Q: What is the target?

A: It is the MgtC-like C-terminal domain-containing protein of Collibacillus ludicampi, possibly just one domain of it.

Q: The target sequence is MRPIAEKINKQPMNQTEIETRYSVRVVCRQIDETRIRALLLHAIGNEQLFLRSLHSEDLHDHSGKMEVIAELFTQGRRDQLVESIVGRASLEEGVSFVSWEVV

The starting design, a 92-residue minibinder, is EEVTETVVLTDPDDDGFTLELTVRMYLNDNGDYVLEIESKNFLDRRVTPADPSREPRRTPRGPNNRRIRRIVQRVIRRARRRFRRLVRRARQ

Co-folded model of the target and the binder:
Amino acid sequence: MRPIAEKINKQPMNQTEIETRYSVRVVCRQIDETRIRALLLHAIGNEQLFLRSLHSEDLHDHSGKMEVIAELFTQGRRDQLVESIVGRASLEEGVSFVSWEVV
Amino acid sequence: EEVTETVVLTDPDDDGFTLELTVRMYLNDNGDYVLEIESKNFLDRRVTPADPSREPRRTPRGPNNRRIRRIVQRVIRRARRRFRRLVRRARQ
């Protein structure tokens, strides 16, 4: 059994909230941009995730597609929450690629 | 080190709906996890002359299908489990 010391008192002031940063990337059709941005904003707002930035950029490959990138941060590792956002986005019409990554 | 899982999703109520998802998980240059999902939509939507007594049916995309969501979650979870096992073995 671990001693009570892991209970935050001194060590880790220590246990200060270590910020974890995630990048979520979605490739979608240009006509879907607004809907995908709204989807990401809604999903992030429903979780204990904080949005740092949301960017959109054309892929410049004549595909009619673009990339939407959300940068998030959390207190500690929350991979499963971010995973659920990415899984939900992957089912949206017009989405061809989704990823998350710790940055 | 990388794992890949592929699933093909169909909707029994929509013969034209077919979605292929490929889930990949690997480590980036910093040794942190990356998960990617490639989505290929294979839709065969034929527009037929409308029956005058019926509205033309264009199925709006984005059905809220609980079973499809569960399947996707299961595939992602399986990929993550396989990958964590792979990484653990590689670090021994």

Where do they meet?

A: The binder's third strand pairs with the target strand running from Ser96 to Val102, while the binder's helix lies against a target helix bearing Glu83 and Leu91. Every structure here, like every gain, loss or tie, is a computational estimate rather than a measurement. Mutations go into the parent sequence, the best binder so far, and are kept only if they improve on it.

Q: Consider alanine in place of Leu35 with isoleucine in place of Glu36. Does that raise, lower or preserve binding?

A: It lowers predicted binding sharply, leaving no reliable pose. In the parent's third strand, Leu35 rests on target Trp100 and shares a backbone hydrogen bond with it, while Glu36 lies against target Phe97 and Ser99. Alanine offers less surface and isoleucine removes a charge, but either could be responsible.

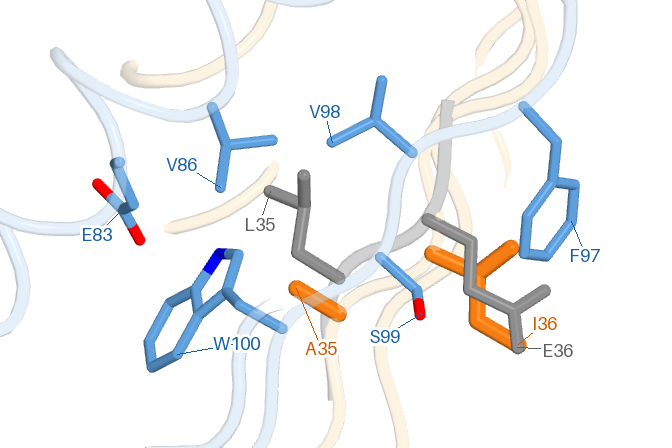
Alanine at 35 and isoleucine at 36 near target Phe97, Ser99 and Trp100, with old side chains gray, new ones orange and target residues blue. Dashes in these pictures mark polar contacts in a single prediction; some don't hold up in repeat predictions, and the text doesn't count them.

Q: Does valine in place of Ile68, with isoleucine in place of Arg80, weaken the hold?

A: Yes, the predicted hold is far weaker, and the binder cannot be placed with confidence. Both positions are helical: Ile68 touches target Leu91, and Arg80 forms a salt bridge with target Glu83. Valine is shorter and isoleucine cannot pair with an acid, so both contacts may suffer.

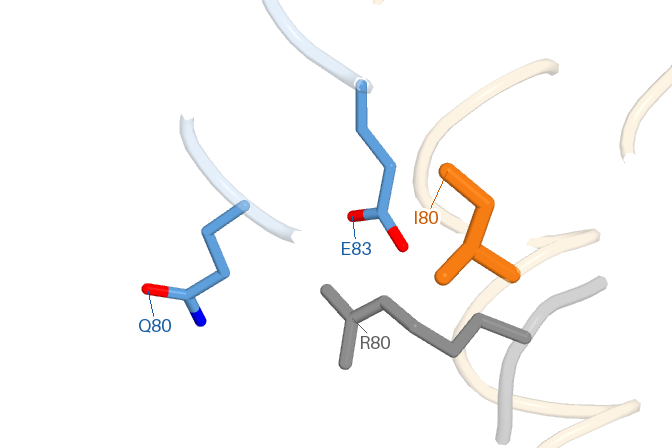
Isoleucine in place of Arg80, near target Gln80 and Glu83.

Q: Rate isoleucine in place of Asp32: helps, hurts or neutral?

A: It hurts badly in the prediction, and no dependable complex emerges. Asp32, early in the third strand, lies against target Val102. A hydrophobic replacement might seem a natural match for valine, so the result suggests that the acid offers something beyond packing.

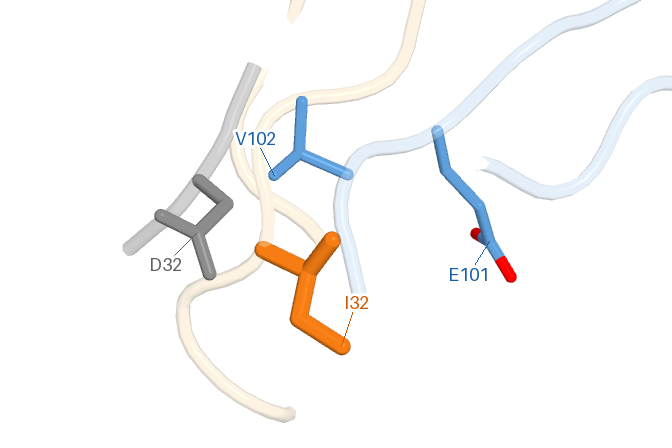
Isoleucine in place of Asp32, near target Glu101 and Val102.

Q: If the parent sequence acquires histidine in place of both Ile37 and Arg80, which way does binding move?

A: Most likely far downward, with the modelled pose uncertain. Ile37 sits against target Val86 and Ser90 and pairs its backbone with target Val98. A polar ring may fit poorly there, and histidine, shorter than arginine and mostly uncharged, is a weak partner for target Glu83. The two effects cannot be separated.

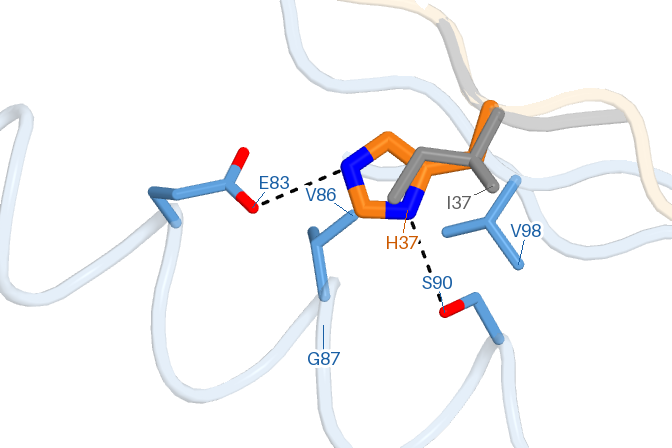
Histidine in place of Ile37, near target Val86, Ser90 and Val98.

Q: Is binding enhanced by tyrosine in place of Arg61?

A: No, predicted binding is essentially unaltered. Neither residue makes lasting contact with the target from this loop, which probably explains the tolerance. A backbone hydrogen bond appears between binder Tyr33 and target Val102, without evident benefit.

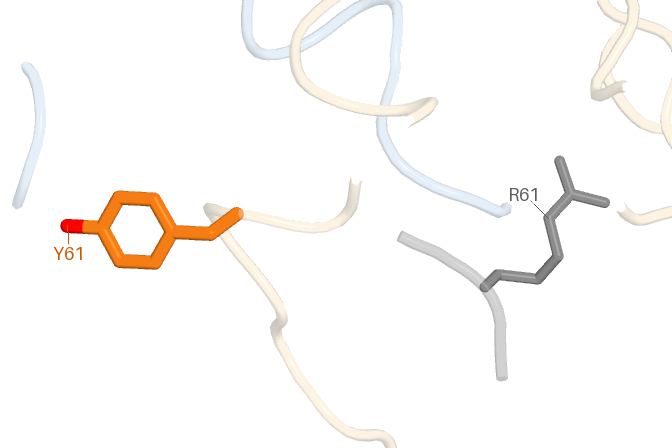
Tyrosine in place of Arg61, with the old binder overlaid on the new pose and no target residue close enough to draw.

Q: With phenylalanine in place of Glu36, how well does the binder bind?

A: Much less well, according to the prediction. The ring touches target Phe97 and Ser99 just as glutamate does, while binder Ser39 stops packing against target Ser96. Those changes hardly explain so large a drop, but an aromatic neighbor on the target is evidently no guarantee that a ring will help.

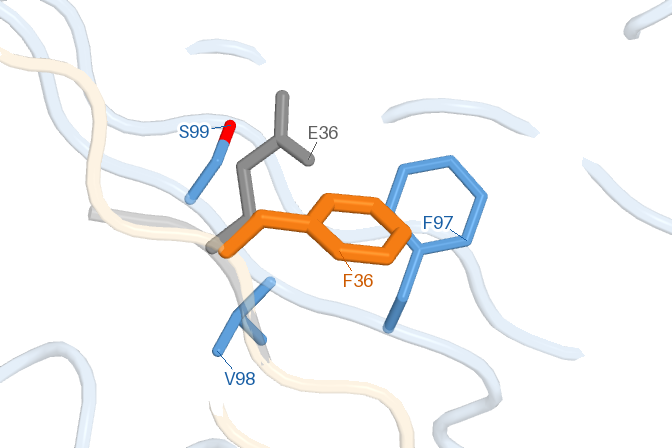
Phenylalanine in place of Glu36, near target Phe97 and Ser99.

Q: Consider arginine in place of Asn28 with histidine in place of Glu36. Does binding rise, fall or hold?

A: It is predicted to fall steeply, with no trustworthy pose. Asn28, on the second strand, hydrogen-bonds to target Glu101 and the backbone of target Val102. Arginine may be too long to reproduce those bonds, though losing Glu36 could be enough by itself.

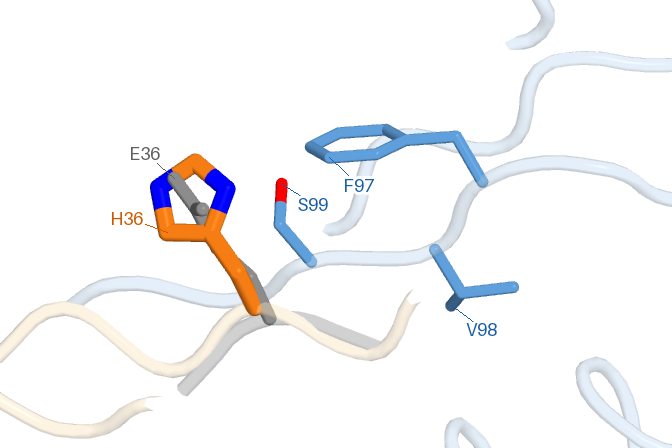
Histidine in place of Glu36, near target Phe97 and Ser99.

Q: Does proline in place of Tyr33 loosen the hold?

A: No, the predicted hold becomes firmer, and this design becomes the parent sequence. Both residues lie against target Trp100, so the contacts do not explain the gain. Proline often disrupts strands, but near the start of this one it may fix the backbone in a useful shape.

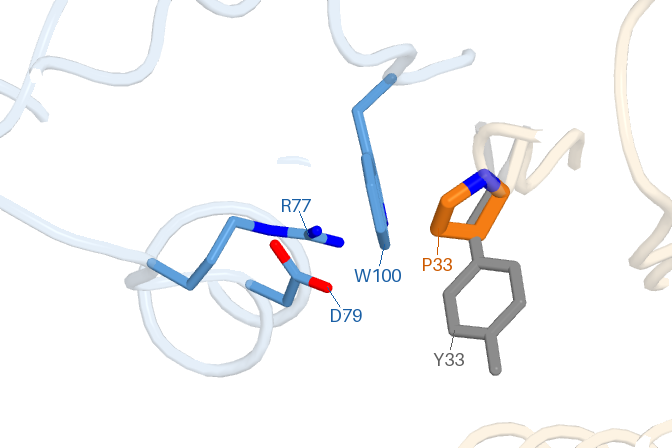
Proline in place of Tyr33, near target Arg77, Asp79 and Trp100.

Q: How do you rate valine in place of Asp32 with aspartate in place of Glu36?

A: The pair is predicted to hurt greatly. Val32 still touches target Val102, and Asp36 still reaches target Phe97 and Ser99. Binder Val72 gains contact with target Gly87, but Pro33 leaves target Trp100 and Arg80 leaves target Gln80. Either the hydrophobic residue at 32 or the shorter acid at 36 could be the cause.

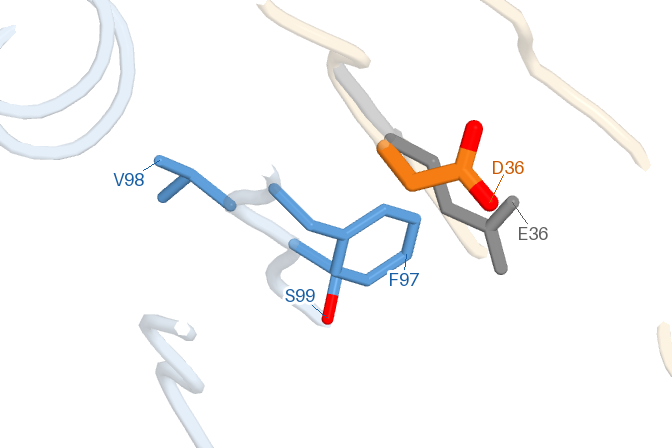
Aspartate in place of Glu36, near target Phe97 and Ser99.

Q: Suppose the parent gains phenylalanine in place of Leu35 and glycine in place of Glu36. Where does binding go?

A: Far downward, the prediction says. Phe35 keeps its hold on target Trp100 and also reaches target Glu83 and Val86, but glycine only grazes target Phe97, Val98 and Ser99. Binder Asp32 and Pro33 lose their contacts with target Val102 and Trp100. The larger ring may displace the strand, or flexible glycine may loosen it.

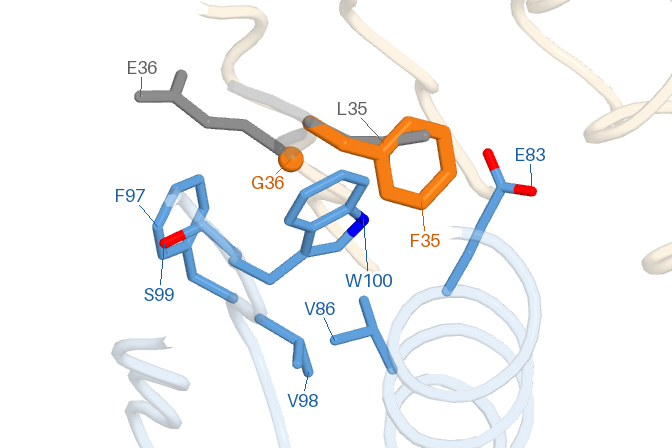
Phenylalanine at 35 and glycine at 36, near target Glu83, Val86, Phe97 and Trp100.

Q: Does methionine in place of Leu35, with tyrosine in place of Asn64, enhance binding?

A: No, computed binding is about the same, so neither is kept. Met35 preserves the packing and backbone bond with target Trp100 and adds target Glu83, while binder Val72 loses target Leu91. Flexible methionine plausibly adapts to leucine's space. Loop position 64 has no persistent target contact either way.

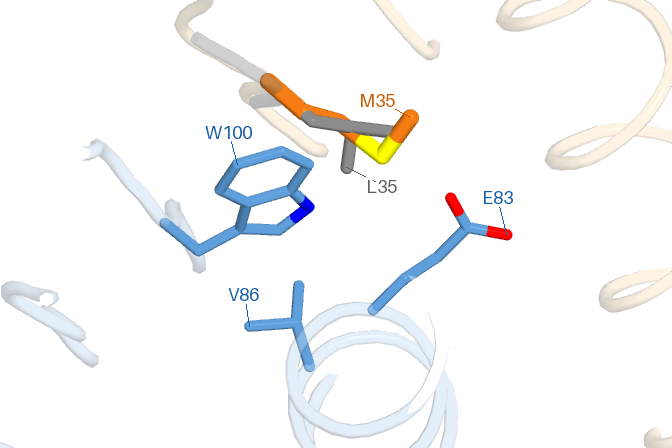
Methionine in place of Leu35, near target Glu83, Val86 and Trp100.

Q: How does the binder fare with methionine in place of Val34 and phenylalanine in place of Leu35?

A: Far worse, as modelled. Met34 touches target Glu101 as valine does, and Phe35 again extends to target Glu83 and Val86. Binder Ile37 trades packing on target Val86 for Val98, and Pro33 comes away from target Trp100. Crowding by the ring would fit both Phe35 designs, though neither isolates it.

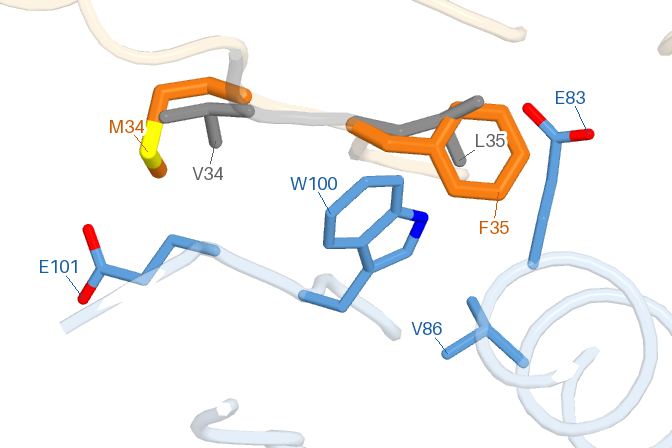
Methionine at 34 and phenylalanine at 35, near target Glu83, Val86, Trp100 and Glu101.

Q: Consider glutamate in place of Asp32 with methionine in place of Asn65. Is binding raised, lowered or preserved?

A: Predicted binding is raised, and both mutations join the parent sequence. The longer acid keeps target Val102 and forms a salt bridge with target Arg77. In the helix, Met65 settles against target Leu91, where asparagine has no stable contact, although Ile68 gives up that leucine. Binder Asn28 and Pro33 also pick up contacts with target Val102. Charge pairing and hydrophobic packing may both contribute.

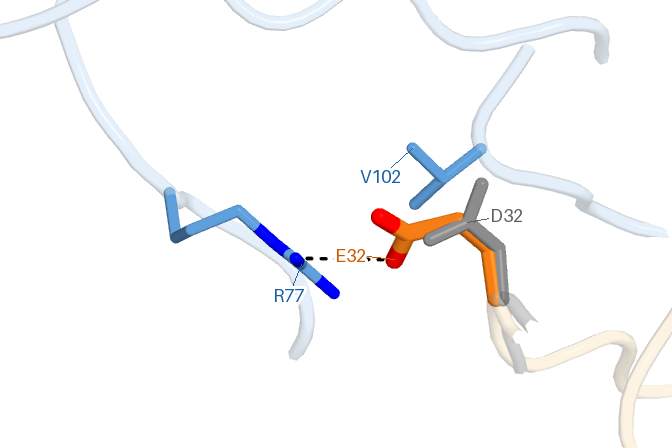
Glutamate in place of Asp32, near target Arg77 and Val102.

Q: Is the hold reduced by tyrosine in place of Leu19 with valine in place of Ser39?

A: No, the predicted hold is about the same. On the second strand, Leu19 only brushes target Leu91, whereas tyrosine packs against it and hydrogen-bonds to its backbone. Val39 keeps serine's contacts with target Ser96 but swaps a hydrogen bond to the backbone of target Ser90 for packing. Gains and losses may cancel.

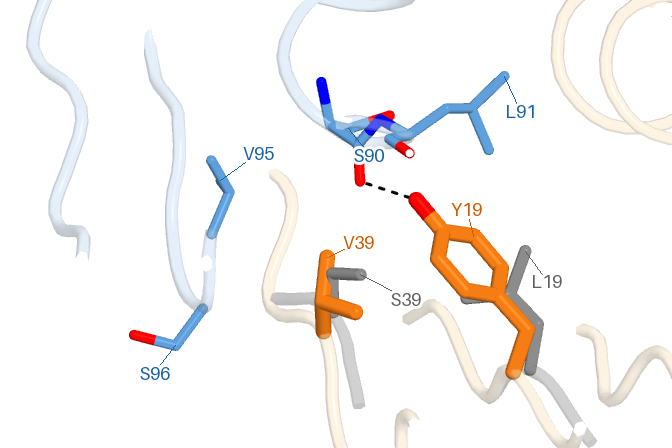
Valine at 39 and tyrosine at 19, near target Ser90, Leu91 and Ser96.

Q: Rate arginine in place of Asn30.

A: Neutral, by prediction. Asn30 sits in a loop without regular target contact, while arginine hydrogen-bonds to the backbone of target Val102 and touches target Val103. Contacts at a chain end may be too mobile to add much.

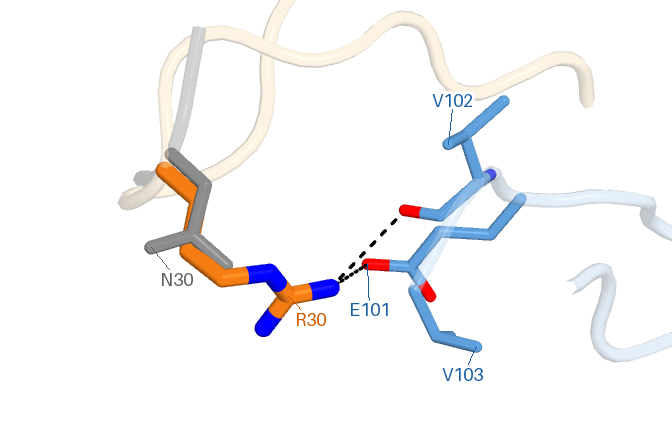
Arginine in place of Asn30, near target Glu101, Val102 and Val103.

Q: If the parent takes only tyrosine in place of Leu19, which way does binding move?

A: Probably nowhere; the prediction stays flat. Like leucine, this tyrosine merely skims the target, here from Ser90 to Glu93, and its earlier hydrogen bond is absent. Binder Ile68 regains target Leu91 as Arg69 loses it. Position 19 appears peripheral.

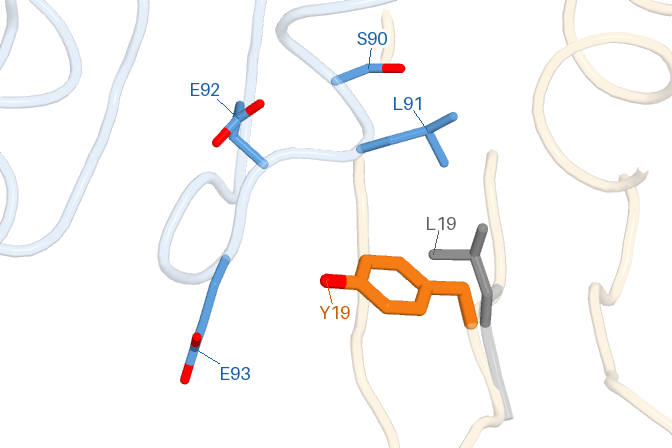
Tyrosine in place of Leu19, near target Ser90, Leu91, Glu92 and Glu93.

Q: Is binding enhanced by threonine in place of Glu38?

A: No, it is computed to be essentially unchanged. Both side chains make only glancing contact with target Ser96 and Phe97 from the third strand. Binder Ser39 loses its hydrogen bond to the backbone of target Ser90, apparently at little cost.

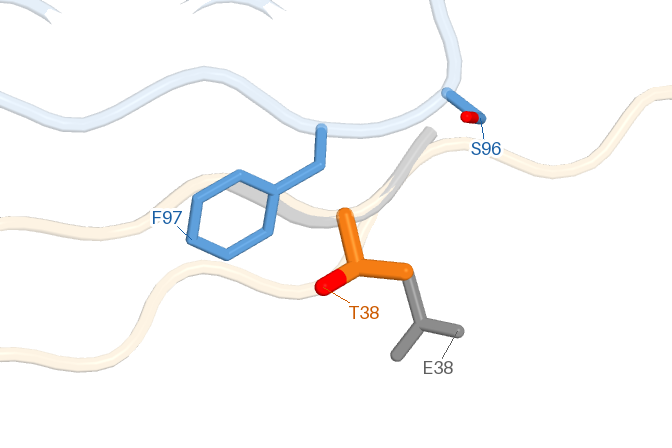
Threonine in place of Glu38, near target Ser96 and Phe97.

Q: With serine in place of Glu32 and isoleucine in place of Leu35, how well does it bind?

A: Much less well, in the prediction. Ser32 hydrogen-bonds to the backbone of target Val102 but forfeits the salt bridge with target Arg77. Ile35 retains target Trp100 and adds Glu83, yet binder Met25 and Pro33 both leave that tryptophan, and Asn28 loses its bond to target Val102. The missing acid, isoleucine's different branching, or both may be responsible.

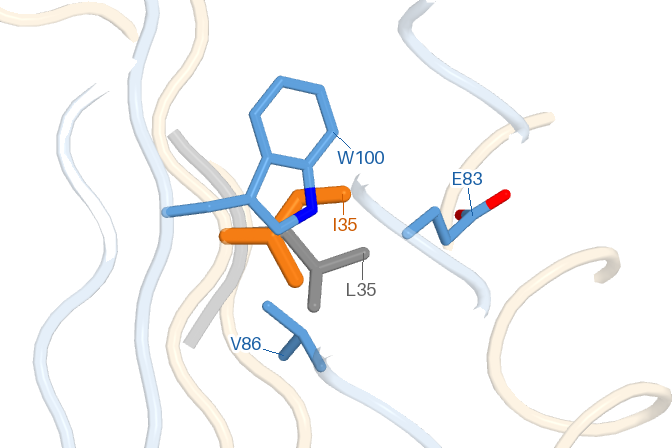
Isoleucine in place of Leu35, near target Glu83, Val86 and Trp100.

Q: Which design is best overall?

A: The one carrying Glu32, Pro33 and Met65, which has a confidently modelled interface and is predicted to bind better than the start.

Its sequence is EEVTETVVLTDPDDDGFTLELTVRMYLNDNGEPVLEIESKNFLDRRVTPADPSREPRRTPRGPNMRRIRRIVQRVIRRARRRFRRLVRRARQ

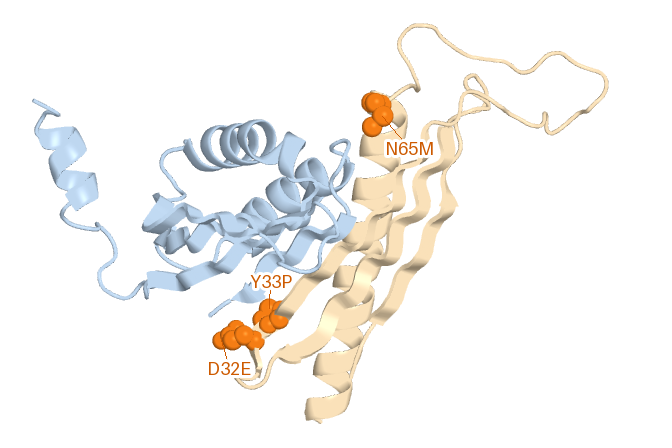
The final complex, with the target pale blue, the binder pale orange and side chains that differ from the start as orange spheres.

Q: What does this target want from a binder?

A: The predictions favor a strand whose backbone pairs with target Ser96, Val98 and Trp100. Along it, they favor glutamate at 32 facing target Arg77, proline at 33, leucine or perhaps methionine at 35 against target Trp100, and glutamate at 36 over target Phe97 and Ser99. The best design also sets Met65, Arg69 and Val72 around target Leu91. It keeps hydrogen-bonding Asn28, hydrophobic Ile37 and Arg80's salt bridge to target Glu83, though none of these three is changed alone.

The clearest things to avoid are isoleucine at 32 and phenylalanine at 36. Every design that removes the acid at 32 or replaces Glu36 is predicted to be far worse, and alanine, isoleucine and phenylalanine at 35 are suspect, though seen only in pairs. Positions 19, 30, 38 and 61 tolerate the replacements tried, with no predicted gain.